# Side-chain swaps in a minibinder for bacterial D-aminoacyl-tRNA deacylase

Target, bacterial D-aminoacyl-tRNA deacylase: MRVVVQRVSAAQVVVDGAAVGSIDHGMLVLVGFTDGDDAAQLRWMADKLGGLRIFEDDQGKMNLSVTEIGGSVLLVPNFTLYADCQKGRRPSFSRAAEPSIATELFNGFCDLLQESGLQIAKGVFGAYMQVSLCNDGPVTFIIDSPK

Starting minibinder, 68 residues: GFVVEMEAEDRSGNVARVTARRDASGKRVHVETIRPSNFSPMALVEAQRIAADALERRISVKRVRLNH

The two are predicted to dock like this:
């Protein structure tokens, strides 16, 4: 399981001209799943995101979590996180989980984050989404779950 | 003020629009991005970095093609 975390002052997902998820200050999280991902990876990543200290305190140091600032998390599924271009010029997605499995994992991940008390919004798996954001920083992290 | 308005193309030919500017305080860089959900995440991160750097250097960058 892999995520790309971006610190934002605002972010939004639009499908068919309508906003389906929107946040102010918080994190935009691009989420990708690989073969063998299960509930263990979901729990590890949910705990990691909830505790991630990427927001600035009164002294300008990244010491605060999204919860401590009262921020929100916008979750956007992204199968291209497991793109493999090493073998040629054409991207390969052979490491990405099957779409039906990835959908279940994504929904389970969103549920875990919501149950943990995080304020979440989400995109629509499989939809053609337009994603907009305003980076706060920019500050970006790439996180892989352990095996 | 100075604004960077840029198009970024990923390796698959998907296009993102990236706008970089300073906020009202002048102390922070705001990078606004609009892109399809299948735009490469690594290309997205690189495009945002390029736009922010161009803003700091006051360089006009209109279009980039990325290896992601």
């Amino acid at each position: 399981m892999r995520v790309v975390v971006q610190r934002v002052s605002a972010a939004q997902v639009v499908v068919d001209g309508a906003a389906v998820g929107s946040i102010d200050h918080g994190m935009l999280v691009l989420v990708g799943f690989t073969d063998g991902d299960d509930a263990a990876q979901l729990r590890w990543m949910a705990d990691k995101l909830g505790g991630l200290r990427i927001f600035e305190d009164d002294q300008g140091k990244m010491n605060l979590s999204v919860t401590e600032i009262g921020g929100s998390v916008l979750l956007v599924p992204n199968f291209t996180l497991y793109a493999d271009c090493q073998k040629g010029r054409r991207p390969s997605f052979s490491r990405a989980a099957e779409p039906s499995i990835a959908t279940e994992l994504f929904n389970g991940f969103c549920d875990l984050l919501q149950e943990s008390g995080l304020q979440i919004a989400k995109g629509v798996f499989g939809a053609y989404m337009q994603v907009s954001l305003c980076n706060d920083g920019p500050v970006t992290f790439i996180i892989d779950s352990p095996k | 003020g100075f604004v960077v308005e840029m198009e970024a193309e990923d390796r698959s030919g998907n296009v993102a629009r990236v706008t970089a500017r300073r906020d009202a305080s002048g102390k922070r860089v705001h990078v606004e991005t609009i892109r399809p959900s299948n735009f490469s995440p690594m290309a997205l991160v690189e495009a945002q970095r390029i736009a922010a750097d161009a803003l700091e250097r006051r360089i006009s960058v209109k279009r980039v093609r990325l290896n992601h």

The site centres on an exposed strand edge of the target, from about Met129 to Asn135. The binder's third strand pairs with it through backbone hydrogen bonds, while the binder's first helix lies across target Thr80, Leu81, Pro138, Thr140 and Ile142. Binder loops reach target Cys85 and Asp136.

All structures and outcomes here are computed, and none has been confirmed by experiment. Each mutant is built on and compared with the parent, the best design up to that point.

## 1. R11W and V45H

Once R11W and V45H are in the sequence, predicted affinity is far lower. In the parent, the binder's loop residue Arg11 rests on target Cys85 and Arg89 and hydrogen-bonds to the backbone of Gly88 and Arg89, while helix residue Val45 sits against target Thr140. The mutant cannot be placed reliably on the target, so its contacts are unknown. A bulky indole in the loop or a polar ring under the helix could be responsible, and neither swap is kept.

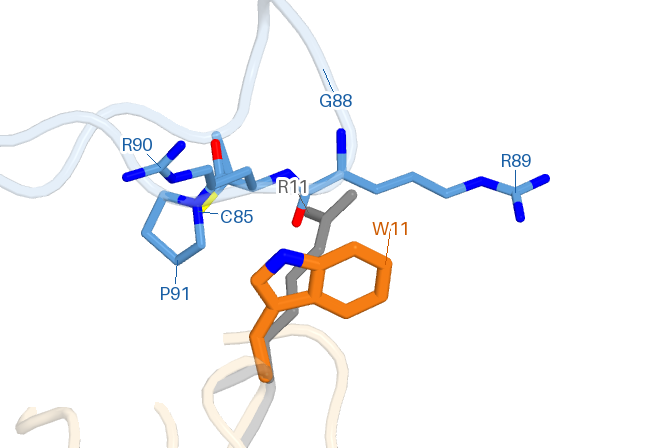
R11W near target Cys85, Gly88 and Arg89, with the mutant laid onto the parent's pose, the old side chain gray, the new one orange and target residues blue. These views use one predicted model apiece and draw its polar contacts as dashes; the text counts only contacts that most of the models share.

## 2. H30R and Q48E

Engineered into the parent, H30R and Q48E tighten modelled binding. On the binder strand, Arg30 keeps the histidine's contact with target Cys134 and adds a salt bridge to Asp136. On the helix, Glu48 retains the glutamine's hydrogen bonds to target Gln6 and Asn135, adds another to Thr140 and touches Pro138. A carboxylate is a strong acceptor, which may suit these polar donors. The credit cannot be divided, and both swaps are carried forward.

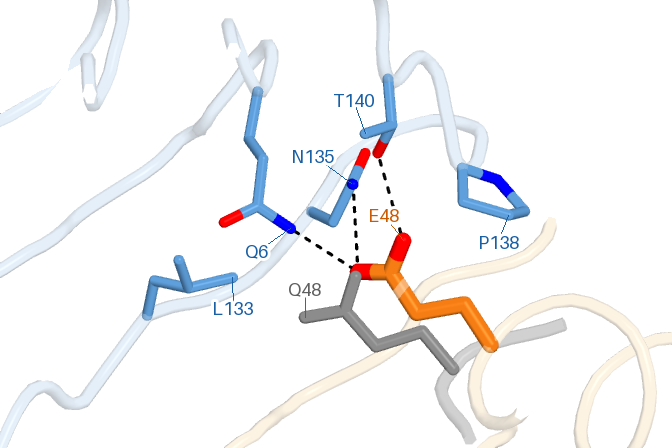
Q48E among target Gln6, Asn135, Pro138 and Thr140.

## 3. V29I and R30Q

With V29I and R30Q, computed binding comes out about equal to the parent's. Binder Ile29 makes the same backbone hydrogen bond to target Gly137 as valine does. Gln30 still touches target Cys134 but gives up the salt bridge to Asp136. Unless the isoleucine compensates, that bridge appears to contribute little. The parent stays.

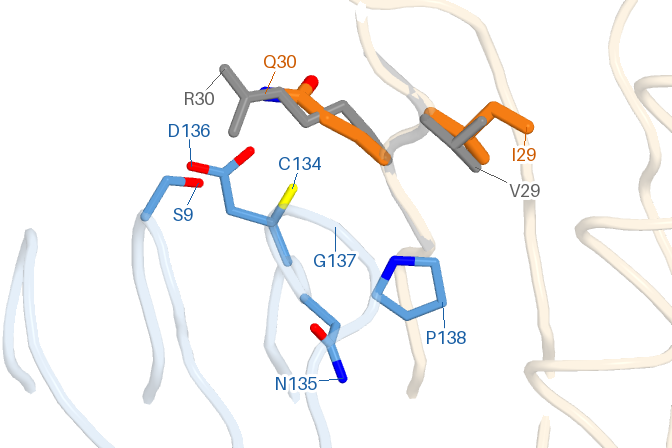
R30Q and V29I beside target Cys134, Asp136 and Gly137.

## 4. P41A

For P41A, the prediction is improved binding. In the binder helix, Pro41 lies against target Val4 and Leu81. Alanine keeps the Leu81 contact and forms a backbone hydrogen bond to target Thr80. Proline has no amide hydrogen to donate, so freeing this backbone position plausibly explains the gain. The swap joins the parent.

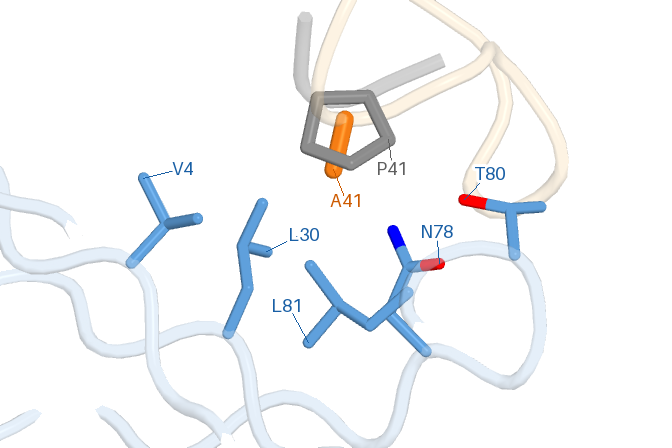
P41A near target Val4, Thr80 and Leu81.

## 5. R35F

Once R35F is introduced, expected affinity is much higher. Arg35, on the binder strand, touches target Val131 and pairs with its backbone. Phenylalanine preserves both interactions and also reaches target Leu30 and Leu133. An aromatic ring probably fills this hydrophobic patch better than a charged side chain, which is costly to bury. Elsewhere, binder Thr33 gains contact with target Leu133 and binder Val45 with target Val4, while binder Glu48 loses its bond to target Thr140. Phe35 is carried forward.

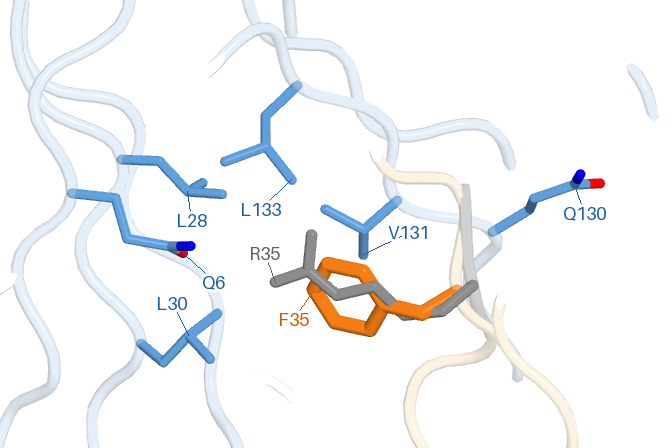
R35F against target Leu30, Val131 and Leu133.

## 6. I34M

Placed in the parent, I34M leaves predicted binding essentially intact. The binder's Ile34 leans on target Gln130, whereas methionine only grazes Gln130, Val131 and Ser132. Neighbouring side chains on a strand point in opposite directions, so position 34 likely faces away from the patch that holds Phe35 and matters less. Isoleucine is retained.

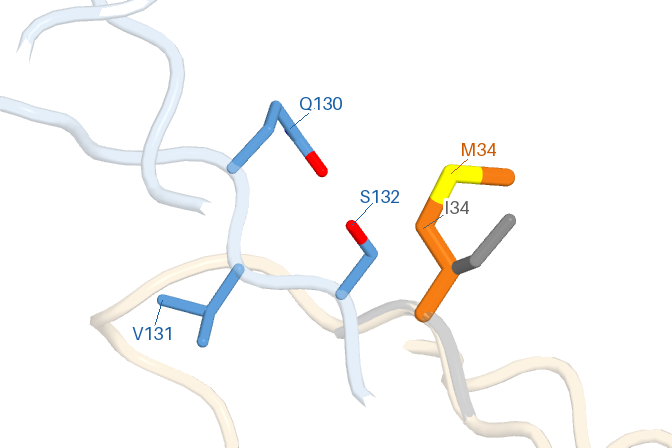
I34M alongside target Gln130, Val131 and Ser132.

## 7. R30E and E48S

With R30E and E48S, modelled binding comes out weaker than the parent's. Binder Glu30 still touches target Cys134, but replaces the salt bridge with a negative charge near Asp136. Ser48 appears too short to hydrogen-bond to target Gln6 and Asn135. Binder Val29 also loses its backbone bond to target Gly137. Since mutant 3 tolerates loss of the bridge, charge repulsion or the missing hydrogen bonds are likelier causes. Both swaps are dropped.

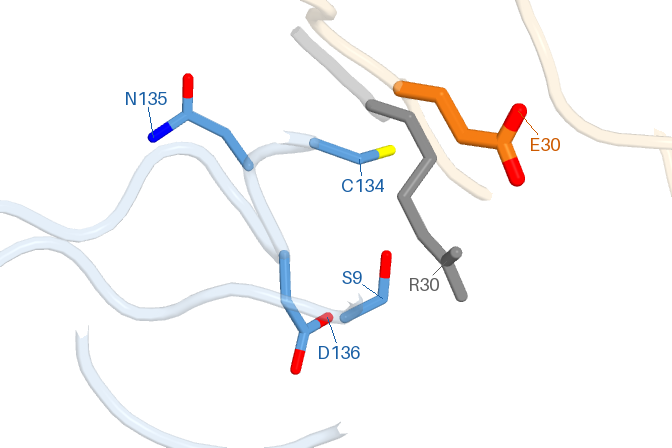
R30E near target Cys134 and Asp136.

## 8. R28Y and E48V

For R28Y with E48V, the computed result is weakened binding. The binder's loop residue Arg28 forms salt bridges with target Glu56 and Asp136, despite lying near the like-charged Arg7; tyrosine makes no lasting contact. Val48 touches target Pro138, but its side chain cannot hydrogen-bond to Gln6 or Asn135. Binder Val29 again loses its bond to target Gly137. The shared pattern with mutant 7 points toward Glu48, although neither mutant isolates it. The parent stands.

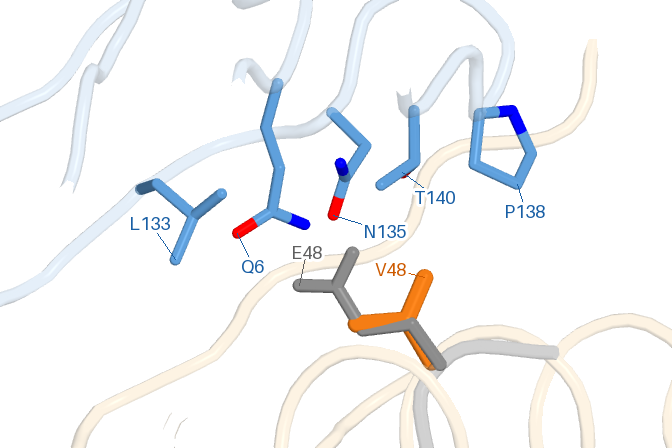
E48V among target Gln6, Asn135 and Pro138.

## 9. S37P

Once S37P is in place, predicted affinity is lower. Ser37, in the loop after the binder strand, hydrogen-bonds to the backbone of target Ala127 and Met129, and its own backbone pairs with Met129. Proline touches target Tyr128 and Met129 but makes none of these bonds. Lacking both a hydroxyl and an amide hydrogen, it probably cannot secure this end of the strand pair. Serine is kept.

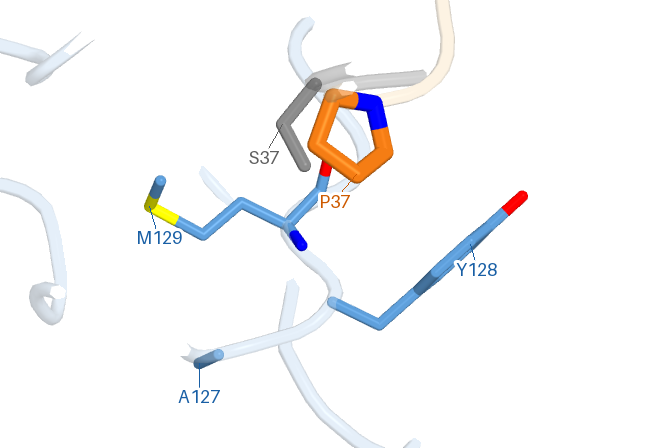
S37P beside target Ala127, Tyr128 and Met129.

## 10. N38E

Built into the parent, N38E preserves modelled binding. The binder's loop residue Asn38 rests on target Phe79, and the longer glutamate lies against Tyr128 instead. Exchanging one aromatic neighbour for another seems to be an even trade, and the swap is not adopted.

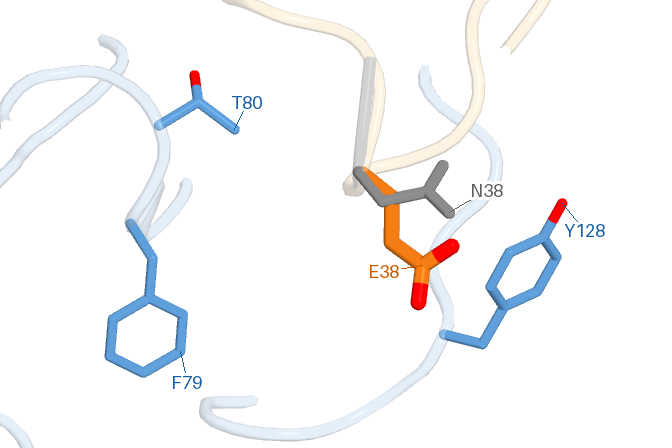
N38E near target Phe79 and Tyr128.

## 11. R11N

With R11N, expected binding comes out level with the parent's. Binder Arg11 now contacts only target Cys85, which the shorter asparagine scarcely reaches. This loop contact therefore seems dispensable. The result casts some suspicion on V45H in mutant 1, though tryptophan at position 11 may be harmful in its own right. Arg11 remains.

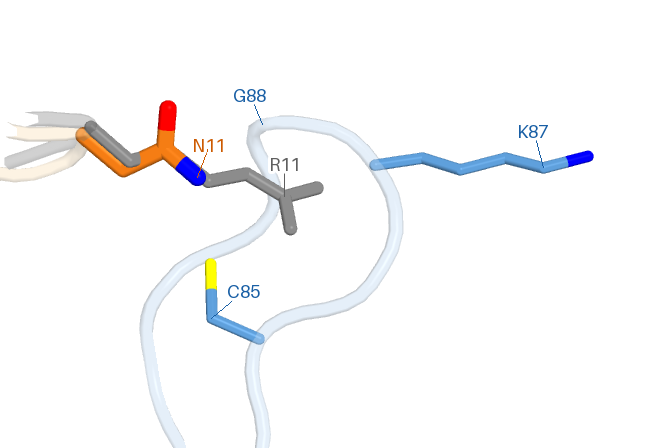
R11N near target Cys85, Lys87 and Gly88.

## 12. R28M

For R28M, the prediction is unchanged binding. Methionine lies against target Asp136 and gives up the salt bridges that binder Arg28 makes with Glu56 and Asp136. It also removes a positive charge near target Arg7, which may offset the loss. This tolerance further implicates E48V in mutant 8, although tyrosine need not behave like methionine. The parent is retained.

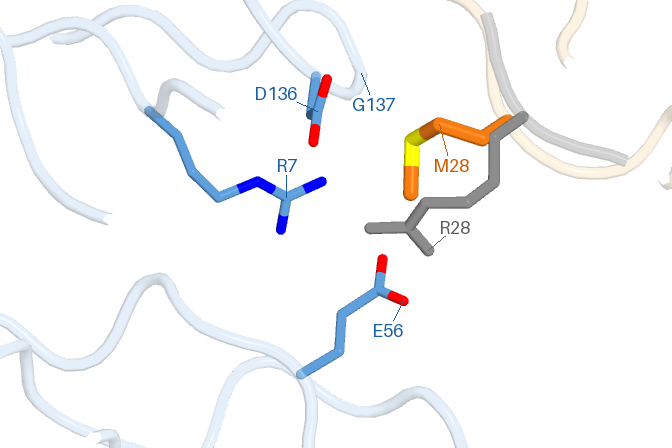
R28M among target Arg7, Glu56 and Asp136.

## 13. N38D

Once N38D is made, computed affinity is about the same. Aspartate closely matches the shape of binder Asn38 and keeps its contact with target Phe79. Together with N38E, this suggests that a negative charge here neither helps nor hurts. Asparagine stays.

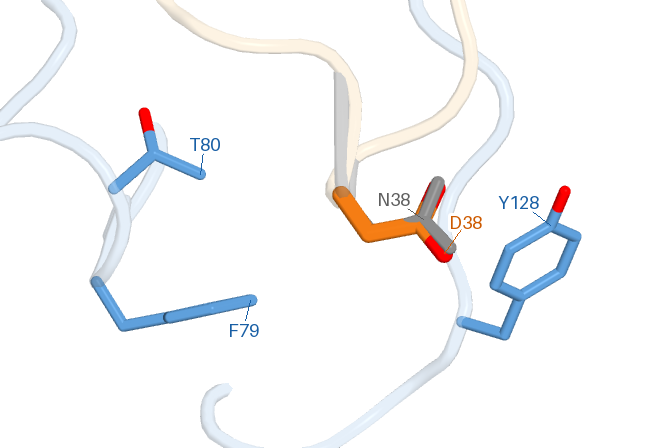
N38D near target Phe79, Thr80 and Tyr128.

## 14. V31T

Engineered into the parent, V31T loosens predicted binding. Val31, on the binder strand, pairs with the backbone of target Asn135 and presses against Pro138. Threonine maintains the pairing, but both it and binder Val29 lose contact with Pro138. Because the swap trades a methyl for a hydroxyl with little change in shape, the proline ring likely needs a nonpolar partner here. The swap is discarded.

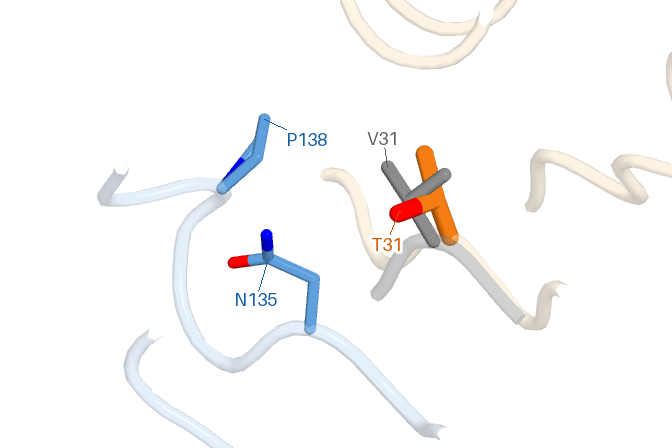
V31T beside target Asn135 and Pro138.

## 15. V31I and I34V

With V31I and I34V, modelled binding comes out close to the parent's. Binder Ile31 keeps both the backbone bond to target Asn135 and the contact with Pro138, although binder Ala52 no longer touches that proline. Val34 meets target Gln130 as isoleucine does. The result fits a need for nonpolar character at position 31, with no evident reward for extra size. Neither swap is taken up.

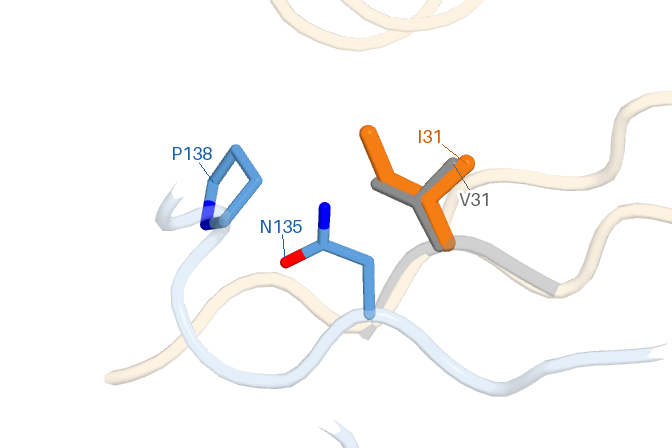
V31I beside target Asn135 and Pro138.

## 16. V45L

For V45L, the computed result is weaker binding. Val45, on the binder helix, sits against target Val4 and Thr140; leucine keeps these contacts and adds Ile142. The contacts alone do not explain the loss. One possibility is that a larger side chain crowds the space beneath the helix, which would also fit the histidine in mutant 1. Valine is kept.

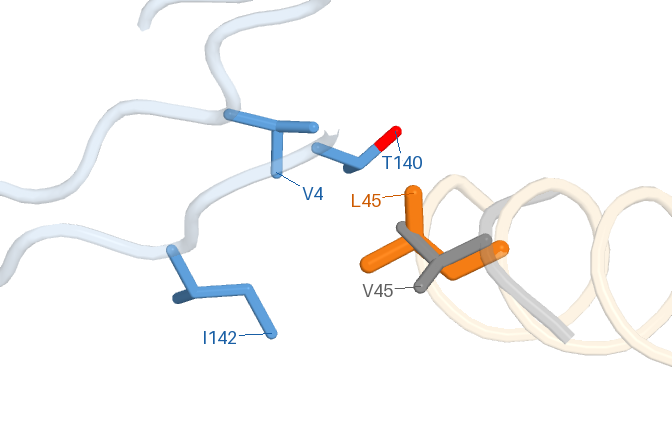
V45L against target Val4, Thr140 and Ile142.

## 17. V29T and R30K

Once V29T and R30K are in the sequence, predicted affinity is essentially unchanged. Like valine, binder Thr29 pairs with the backbone of target Gly137 and touches Pro138. Lys30 reproduces the arginine's contact with target Cys134 and its salt bridge to Asp136. Position 29 thus seems to accept a hydroxyl more readily than position 31 does. The parent stays.

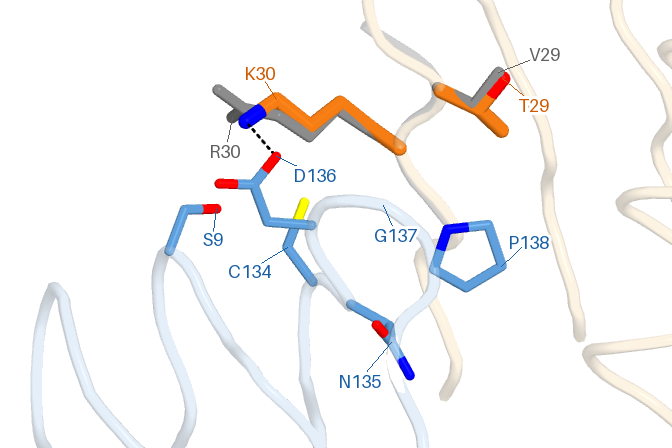
R30K and V29T beside target Cys134, Asp136, Gly137 and Pro138.

## 18. H68S

Introduced into the parent, H68S maintains expected binding. Neither histidine nor serine at the binder's C-terminus makes a persistent contact with the target, so the position probably has little bearing on the interface. The swap is not kept.

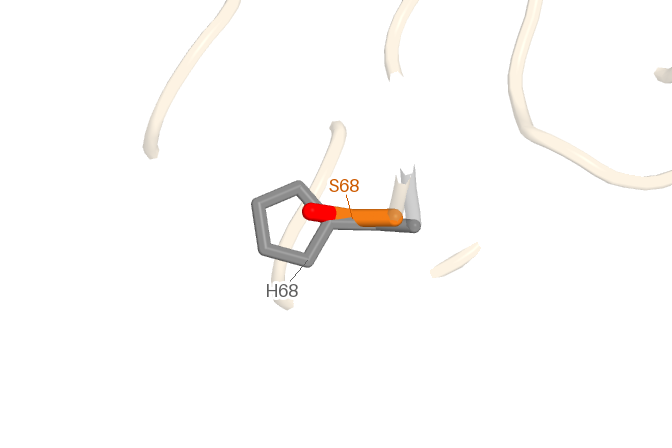
H68S, with no target residue close enough to be drawn.

## The resulting design

The best design overall is mutant 5, which carries H30R, R35F, P41A and Q48E. It is predicted to bind far better than the starting design, and its interface is modelled with confidence.

Final sequence: GFVVEMEAEDRSGNVARVTARRDASGKRVRVETIFPSNFSAMALVEAERIAADALERRISVKRVRLNH

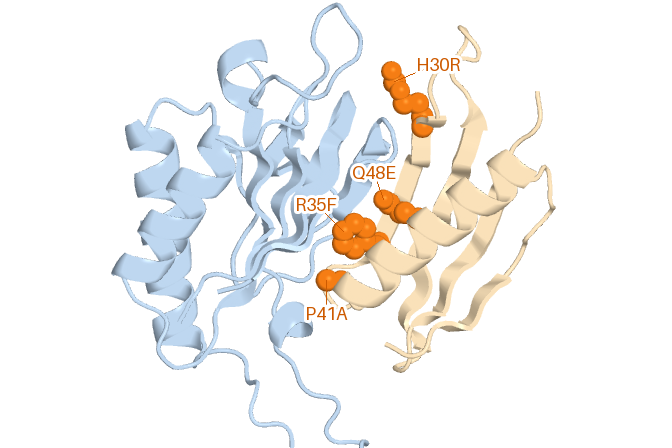
The whole final complex, with the target pale blue, the binder pale orange and side chains that differ from the start as orange spheres.

## What the target wants from a binder

The predictions favor a binder strand paired with the target's exposed edge, through backbone bonds from binder positions 29, 31, 33, 35 and 37 to target Gly137, Asn135, Leu133, Val131 and Met129. The largest gain comes from phenylalanine at binder position 35, against target Leu30, Val131 and Leu133. Position 31 does best with valine or isoleucine against target Pro138, and position 37 with serine bonded to the target backbone.

On the binder helix, the predictions favor alanine at 41, with its backbone free to bond to target Thr80, and a compact valine at 45 over target Val4 and Thr140. They also favor glutamate at 48, reaching target Gln6 and Asn135, though that evidence comes only from paired swaps.

Binder positions 11, 28, 29, 30, 34, 38 and 68 each accept some substitution, and the salt bridges to target Asp136 appear individually dispensable. The predictions argue against proline at 37 or 41, a charged arginine at 35, a hydroxyl at 31 and extra bulk at 45. Less certainly, they also disfavor an acid at 30 and short side chains at 48.